# Edits to a nanobody designed against Complex 1 LYR protein domain-containing protein

The target is Complex 1 LYR protein domain-containing protein.

Target sequence: MMAASTGSQVISLYRMMLKESKKFPSYNYRTYALRRVRDAFRANRKVEDPKTVERLIQEGQQSLALIQRQVSIGSMFKTQKMVVE

Starting nanobody, numbered sequentially rather than by an antibody scheme: QVQLQESGGGLVQAGGSLRLSCAASGFSVSDSDMGWYRQAPGKEREFVAAIDILGDPEYADSVKGRFTISRDNAKNTVYLQMNSLKPEDTAVYYCAADIIRSLSGEEYWGQGTQVTVSS

Backbone model:
């Protein structure tokens, strides 16, 4: 299967990360996660070098996998000091 | 290349309704986060409503329950239905797009449409 265009891959990744982030049950954490996803894509929106874009897509795919795991196993209880209360 | 054109503004009495349209060209609204912002004279531009790439809406507290954002992918247009208008809604309303691309990601703005709500 031939890969989709780079622009199409970026759009698809963004959709998936937003979709998964919206599954977080906590309003505050869900809002935070959504903000982090949007900020990450805005920070990289002027990147033009194809090798750098490819690397960022791969990093985004890894981040997506982490979001999916955190949603599934309730990793919101991690010992890292969360912004709660 | 990328253009956003607002329409539907005007003068309306308090309690009335208006529907703003934002016609987009040069990109697909379904591949973007789209939003409406407003700016009253002497004030900072403020967020009004957004519809994200998944089609989910978000609203400023001041307009919740009165305004509805929607989009029509076939017409490549985003709408803002404004009901129960108040004088404090008077402003120039801007359509904005955050286009997600690997080669160029830019925030784009329309020219604005005036909404005036008389008491």

Every structure and every effect on binding described here comes from computation, not from experiment.

## S102H

S102H is likely a wash for predicted binding. In the starting nanobody, S102 lies in CDR3 and only grazes target G7, V10, V47 and V53. Histidine trades these for an equally faint contact with target R45. Neither side chain engages the target firmly, which may be why the larger ring makes so little difference. The starting sequence remains the working design.

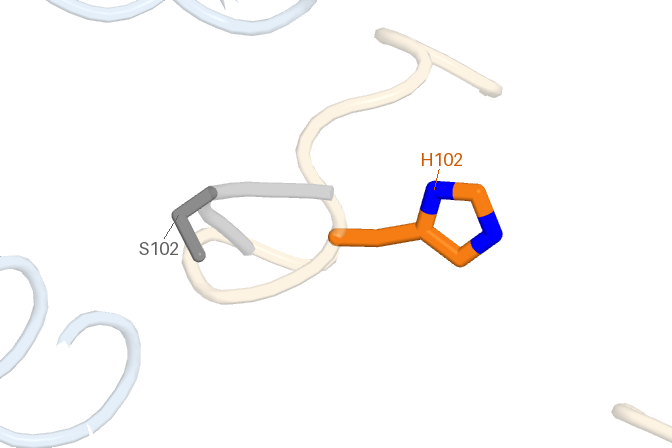
S102H, with the old binder laid onto the new pose, the old side chain gray and the new one orange; target residues, blue in close-ups, are here too distant to be drawn. In every panel, a dashed line is a polar contact in that particular model; some don't hold up in repeat predictions, and the text doesn't count them.

## L103M

The binder with L103M is predicted to be comparable to the working design. CDR3 residue L103 skims target loop residues R45, V47 and E48, whereas methionine brushes only E48. Exchanging one hydrophobic side chain for another of similar size probably matters little at so peripheral a position. The edit is not kept.

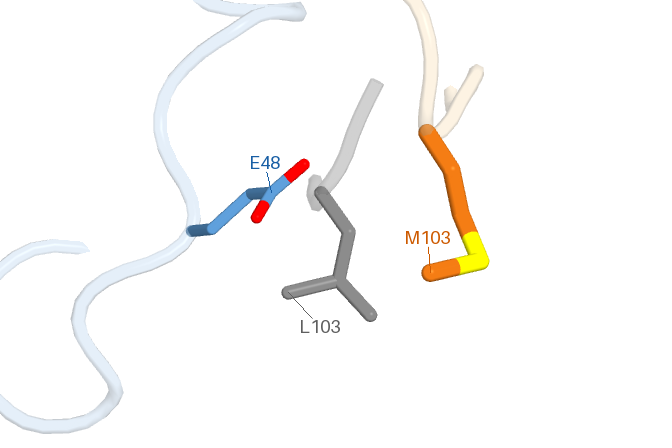
L103M beside target E48, with the old binder laid onto the new pose.

## L54Q + S102L

Swapped into the working design, L54Q + S102L severely impairs predicted binding. L54, in CDR2, rests against target helix residues R15, L18, K19 and K22, where a leucine and the aliphatic stems of three basic residues can offer a nonpolar surface. Glutamine brings a polar amide to that surface, while S102L enlarges a lightly engaged CDR3 residue. The variant has no reliable pose. Lost L54 packing is the more plausible cause, but the edits are not separated, and both are dropped.

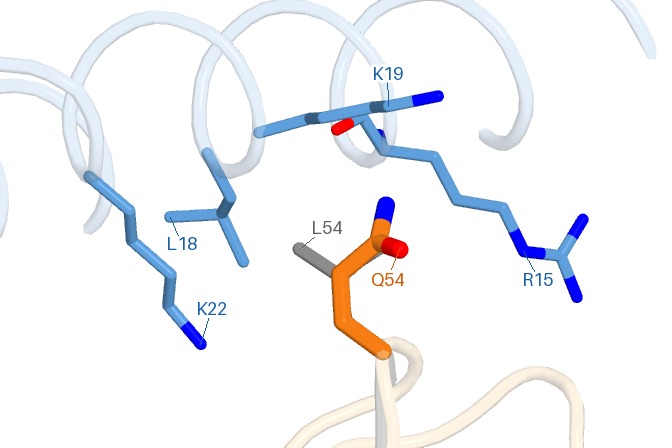
L54Q among target R15, L18, K19 and K22, with the variant laid onto the earlier design's pose.

## G105W

In a word, the prediction for G105W is worse. G105, in CDR3, forms a backbone-to-backbone hydrogen bond with target R45. Tryptophan loses that bond and lies against target Y14, F41 and R42. Elsewhere, binder I100 gains packing with target V10 and I11, and binder L103 with target T6. The bulky ring appears to rearrange the loop at a cost that the added contacts do not repay, so glycine stays.

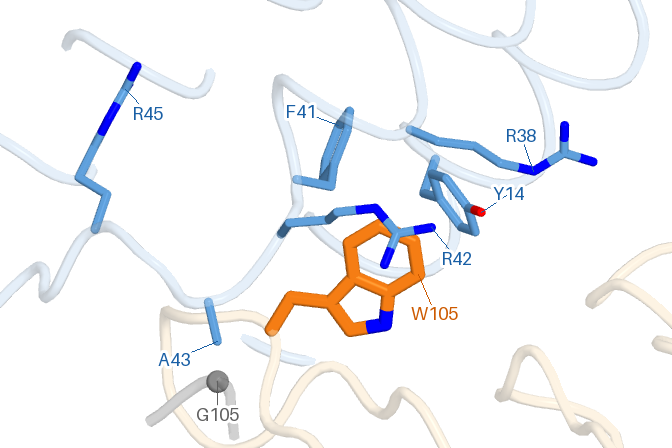
G105W with target Y14, R38, F41, R42, A43 and R45.

## I100R

The modelled grip of the I100R variant on the target loosens. I100, in CDR3, sits against the ring of target Y14, a natural partner for a branched hydrocarbon. Arginine is longer and carries a positive charge toward an already basic surface. Either property could be responsible, although the variant cannot be placed with enough confidence to tell. Isoleucine is retained.

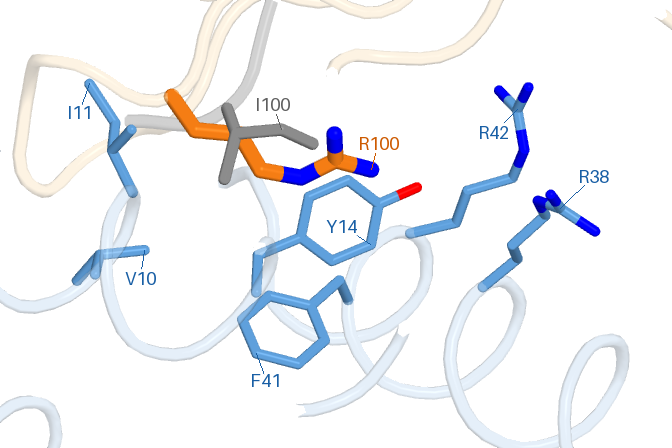
I100R with target V10, I11, Y14, R38, F41 and R42.

## L54Y + I100V

L54Y + I100V is likely a major setback for predicted binding. Tyrosine puts a large, rigid ring where binder L54 fits against target R15, L18, K19 and K22. Valine shortens the CDR3 side chain that reaches target Y14. Two nonpolar contacts may thus be disturbed together, but no dependable pose emerges and the loss cannot be apportioned. Neither edit is carried forward.

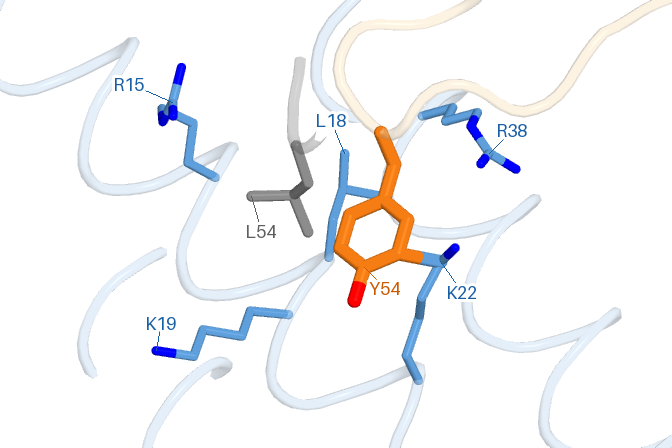
L54Y with target R15, L18, K19, K22 and R38.

## S30V + D52E

The binder with S30V + D52E is predicted to be far weaker than the working design. S30, in CDR1, has a backbone hydrogen bond with target R15, and D52, in CDR2, forms salt bridges with target K22 and R38. Glutamate preserves the charge but extends it by one methylene, which could spoil the geometry of both bridges. Branched valine could also disturb CDR1. With no trustworthy pose, these remain conjectures, and the pair is discarded.

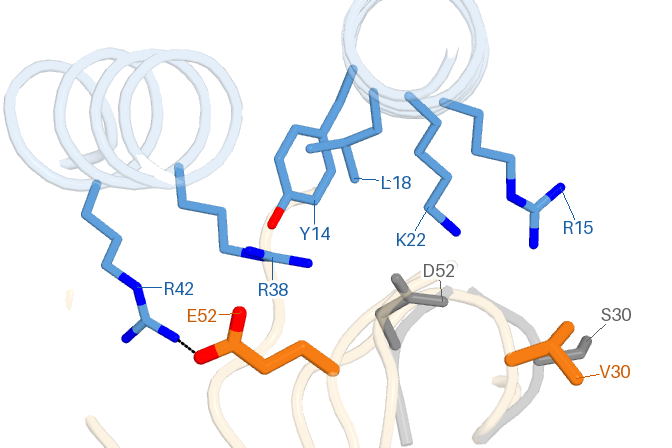
D52E and S30V with target Y14, R15, L18, K22, R38 and R42.

## L54F + G105L

Introducing L54F + G105L sharply reduces computed binding. Phenylalanine keeps binder position 54 hydrophobic but presents a flat ring to the target patch around L18. Leucine replaces the CDR3 glycine whose backbone bonds to target R45, a position where tryptophan is already unfavorable. The variant has no well-defined placement, and either edit or both could account for the loss. The working design is unchanged.

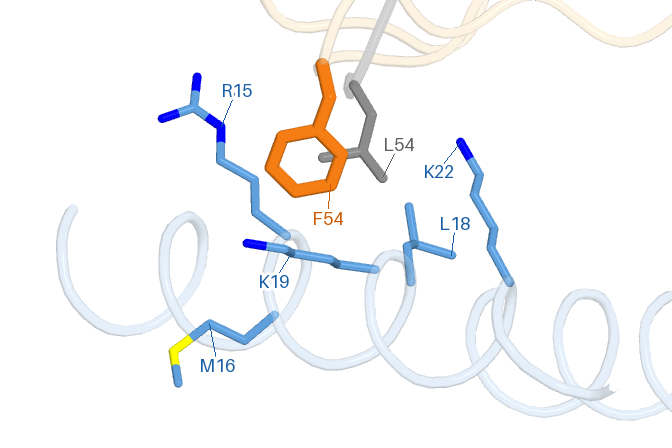
L54F with target R15, M16, L18, K19 and K22.

## L54N + E107L

The computed verdict on L54N + E107L is much worse. Asparagine is close to leucine in size but polar, so it is probably a poor match for the surface around target L18. E107L removes a negative charge from CDR3, at a residue that only brushes target R45. That faint contact points suspicion toward L54N, although there is no reliable pose to confirm it. Both edits are set aside.

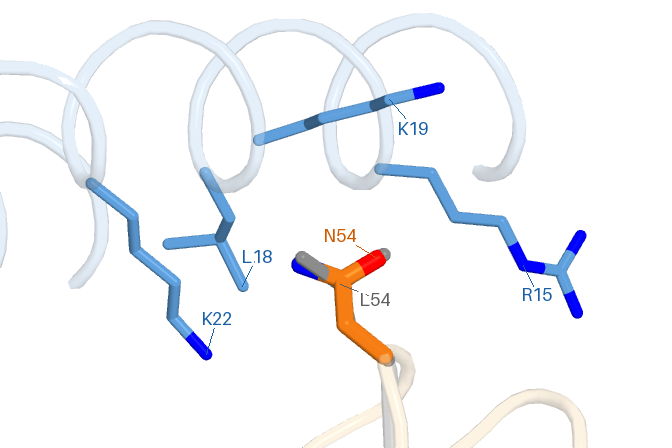
L54N among target R15, L18, K19 and K22, with the variant laid onto the earlier design's pose.

## L54N + S102D

With L54N + S102D, the predicted hold on the target loosens greatly. The binder again gives up the leucine that lies along the target helix, this time while adding an acid at the fringe of the CDR3 contact. A negative charge might suit this basic target, but the variant still cannot be positioned confidently. Two large losses that share L54N strengthen the inference that the leucine matters. Neither edit is kept.

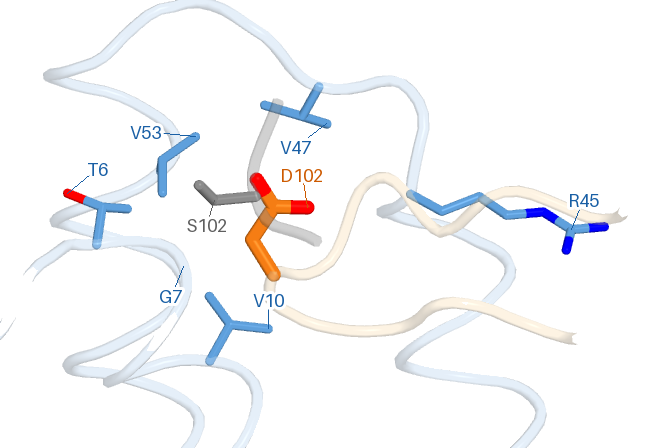
S102D near target T6, G7, V10, R45, V47 and V53, with the variant laid onto the earlier design's pose.

## D56E + I100T

D56E + I100T is expected to be a large setback. D56, in CDR2, both lies against target K22 and forms a salt bridge with it, and a longer acid may overshoot that partner. Threonine retains the branching of binder I100 but offers target Y14 a smaller, more polar side chain. Although both edits look mild, together they leave no credible pose, and their separate effects are unknown. Both are rejected.

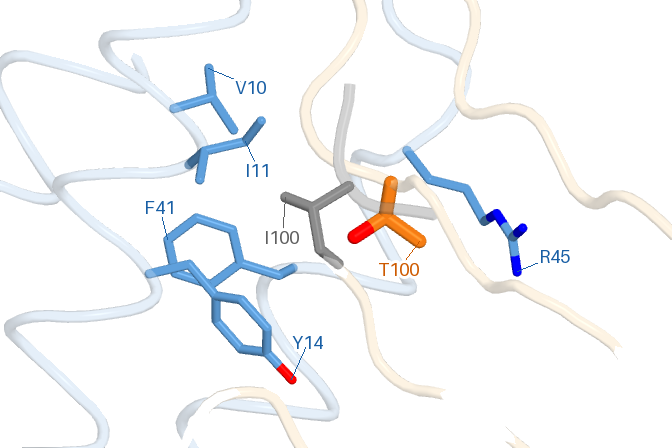
I100T with target V10, I11, Y14, F41 and R45.

## E107T

The binder with E107T is modelled as roughly equal to the working design. E107, in CDR3, makes only glancing contact with target R45, and threonine has no persistent target partner. Binder I100 picks up packing with target I11, without evident net benefit. The glutamate therefore seems to contribute little in this setting. The edit is not adopted.

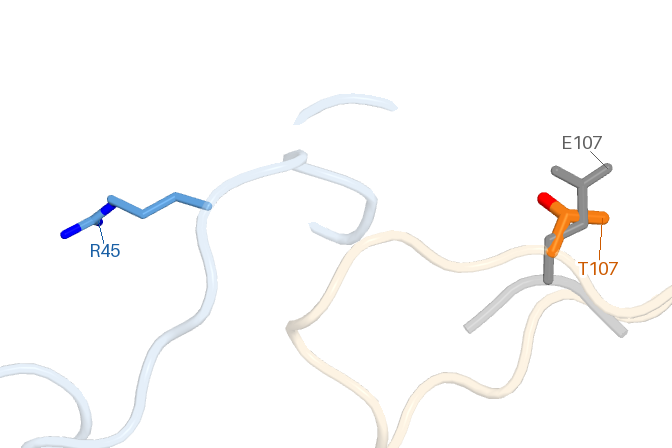
E107T with target R45.

## R101I + L103P

Placed in the working design, R101I + L103P boosts predicted binding. CDR3 residue R101 only grazes target R45, a like charge, whereas isoleucine settles against the nonpolar target helix residues G7, V10 and I11. Position 103 stays peripheral, with proline skimming target K46 and E48 where leucine skims R45, V47 and E48.

Between the two edits, binder S102 gains packing and a backbone-to-backbone hydrogen bond with target R45. Proline restricts the backbone and may favor this loop shape, while isoleucine supplies hydrophobic contact, but this design cannot assign the credit. Both edits enter the working design.

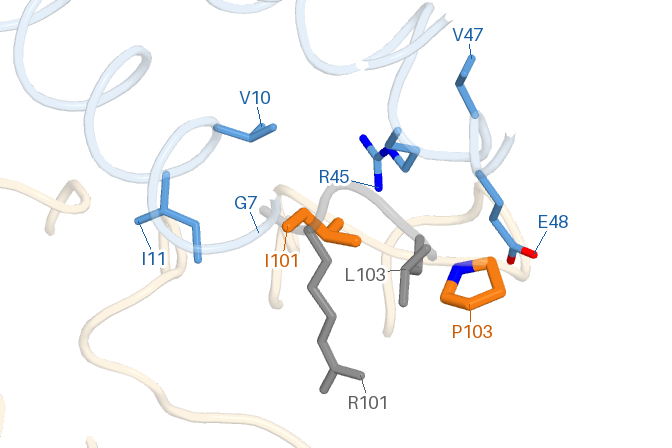
R101I and L103P with target G7, V10, I11, R45, V47 and E48.

## E107D

Summed up in a word, the prediction for E107D is better. Glutamate at this CDR3 position scarcely contacts target R45, while aspartate forms salt bridges with both target R42 and R45, the same arginines that binder D98 engages. Since the charge is unchanged, the gain probably comes from the shorter side chain holding its carboxylate in a more useful place. E107D joins R101I and L103P in the working design.

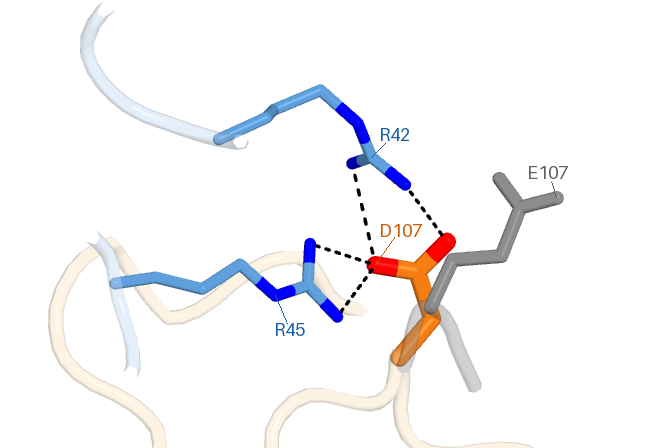
E107D with target R42 and R45.

## G105L

The computed grip of the G105L variant slackens. Leucine preserves the backbone hydrogen bond between binder G105 and target R45 and adds packing with target K46, so the contacts do not explain the loss. Taken with G105W, the result suggests that CDR3 benefits from the small size or backbone freedom of glycine here. G105 is retained.

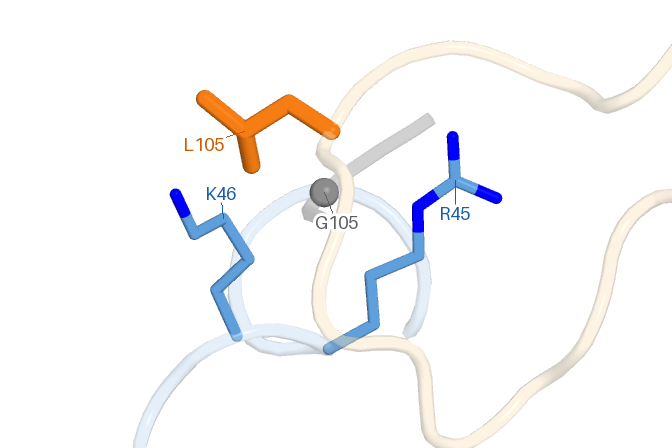
G105L with target R45 and K46.

## S102G + E106D

S102G + E106D is likely a step backward in modelled binding. Binder S102 has packing and a backbone-to-backbone hydrogen bond with target R45, which dwindle to a slight touch with glycine. Also in CDR3, E106D exchanges a backbone hydrogen bond to target R45 for salt bridges with R45 and K46 and packing against K46. The new ion pairs look favorable, so a more flexible loop and lost backbone bonds may outweigh them, though neither edit is tested alone. The pair is dropped.

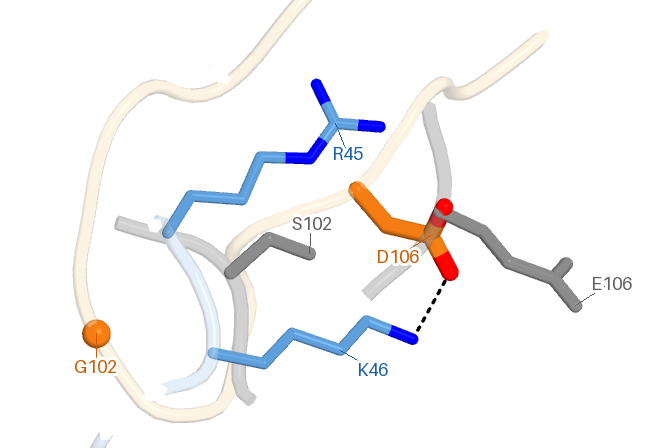
E106D and S102G with target R45 and K46.

## D56R

The binder with D56R is predicted to be much weaker than the working design. The edit removes the CDR2 acid that pairs with target K22 and substitutes a long, positively charged side chain. No reliable pose is obtained, but turning attraction into repulsion is a reasonable explanation. Added length could also contribute, as it might in the design containing D56E. Aspartate stays.

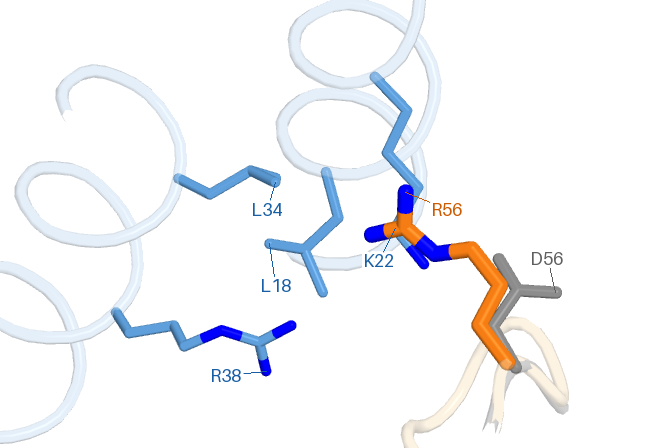
D56R near target L18, K22, L34 and R38, with the variant laid onto the earlier design's pose.

## I101R

Swapped into the working design, I101R leaves predicted binding essentially unaltered. The restored CDR3 arginine lies against target G7 and V10, presumably through its aliphatic stem, and lacks only the packing that isoleucine makes with target I11. Isoleucine is thus dispensable once binder P103 and D107 are present. This hints that L103P matters more in the earlier paired gain, although the intervening E107D edit leaves room for doubt. The working design keeps I101.

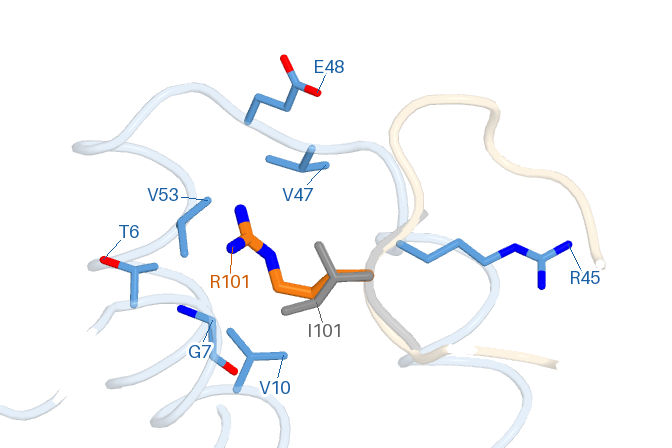
I101R with target T6, G7, V10, R45, V47, E48 and V53.

## R101I + L103P + E107D and what the target favors

The best design overall carries R101I + L103P + E107D, all in CDR3. It is predicted to bind far better than the starting nanobody, with moderate confidence in the modelled interface.

Final sequence: QVQLQESGGGLVQAGGSLRLSCAASGFSVSDSDMGWYRQAPGKEREFVAAIDILGDPEYADSVKGRFTISRDNAKNTVYLQMNSLKPEDTAVYYCAADIIISPSGEDYWGQGTQVTVSS

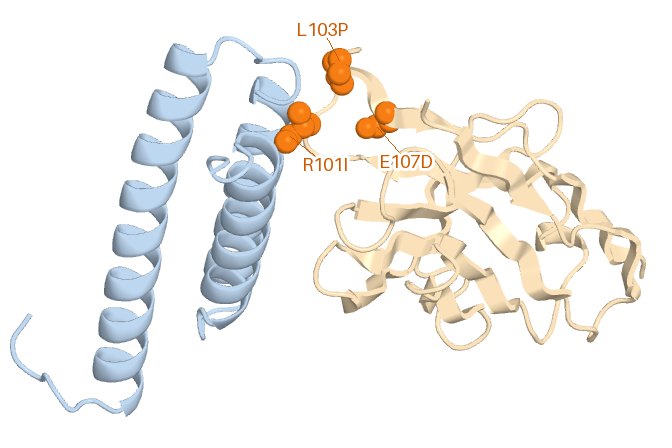
The whole final complex, with the target pale blue, the binder pale orange and the side chains of R101I, L103P and E107D as orange spheres.

The predictions favor a binder that meets this basic surface with well-placed aspartates. Binder D31 pairs with target R15, D52 with K22 and R38, D56 with K22, and both D98 and D107 with R42 and R45. Placement appears to matter along with charge: aspartate outperforms glutamate at binder position 107, and paired edits that lengthen D52 or D56 fare much worse.

Aliphatic side chains cover the nonpolar parts of the target helices. Binder I53 meets target Y14 and R15, L54 occupies the patch around target L18, and I100 rests on target Y14, which also takes a hydrogen bond from binder D33. Every design that replaces L54 with a polar or aromatic residue falls far behind, though each has a second edit. Binder position 101 is more permissive, accepting isoleucine or arginine against target G7 and V10.

At the target loop, the predictions favor a CDR3 that makes backbone hydrogen bonds with R45 through binder S102, G105 and E106, possibly helped by proline at 103. They argue against arginine at binder positions 56 and 100, against bulky residues in place of G105, and against giving up those backbone bonds for extra side-chain contacts.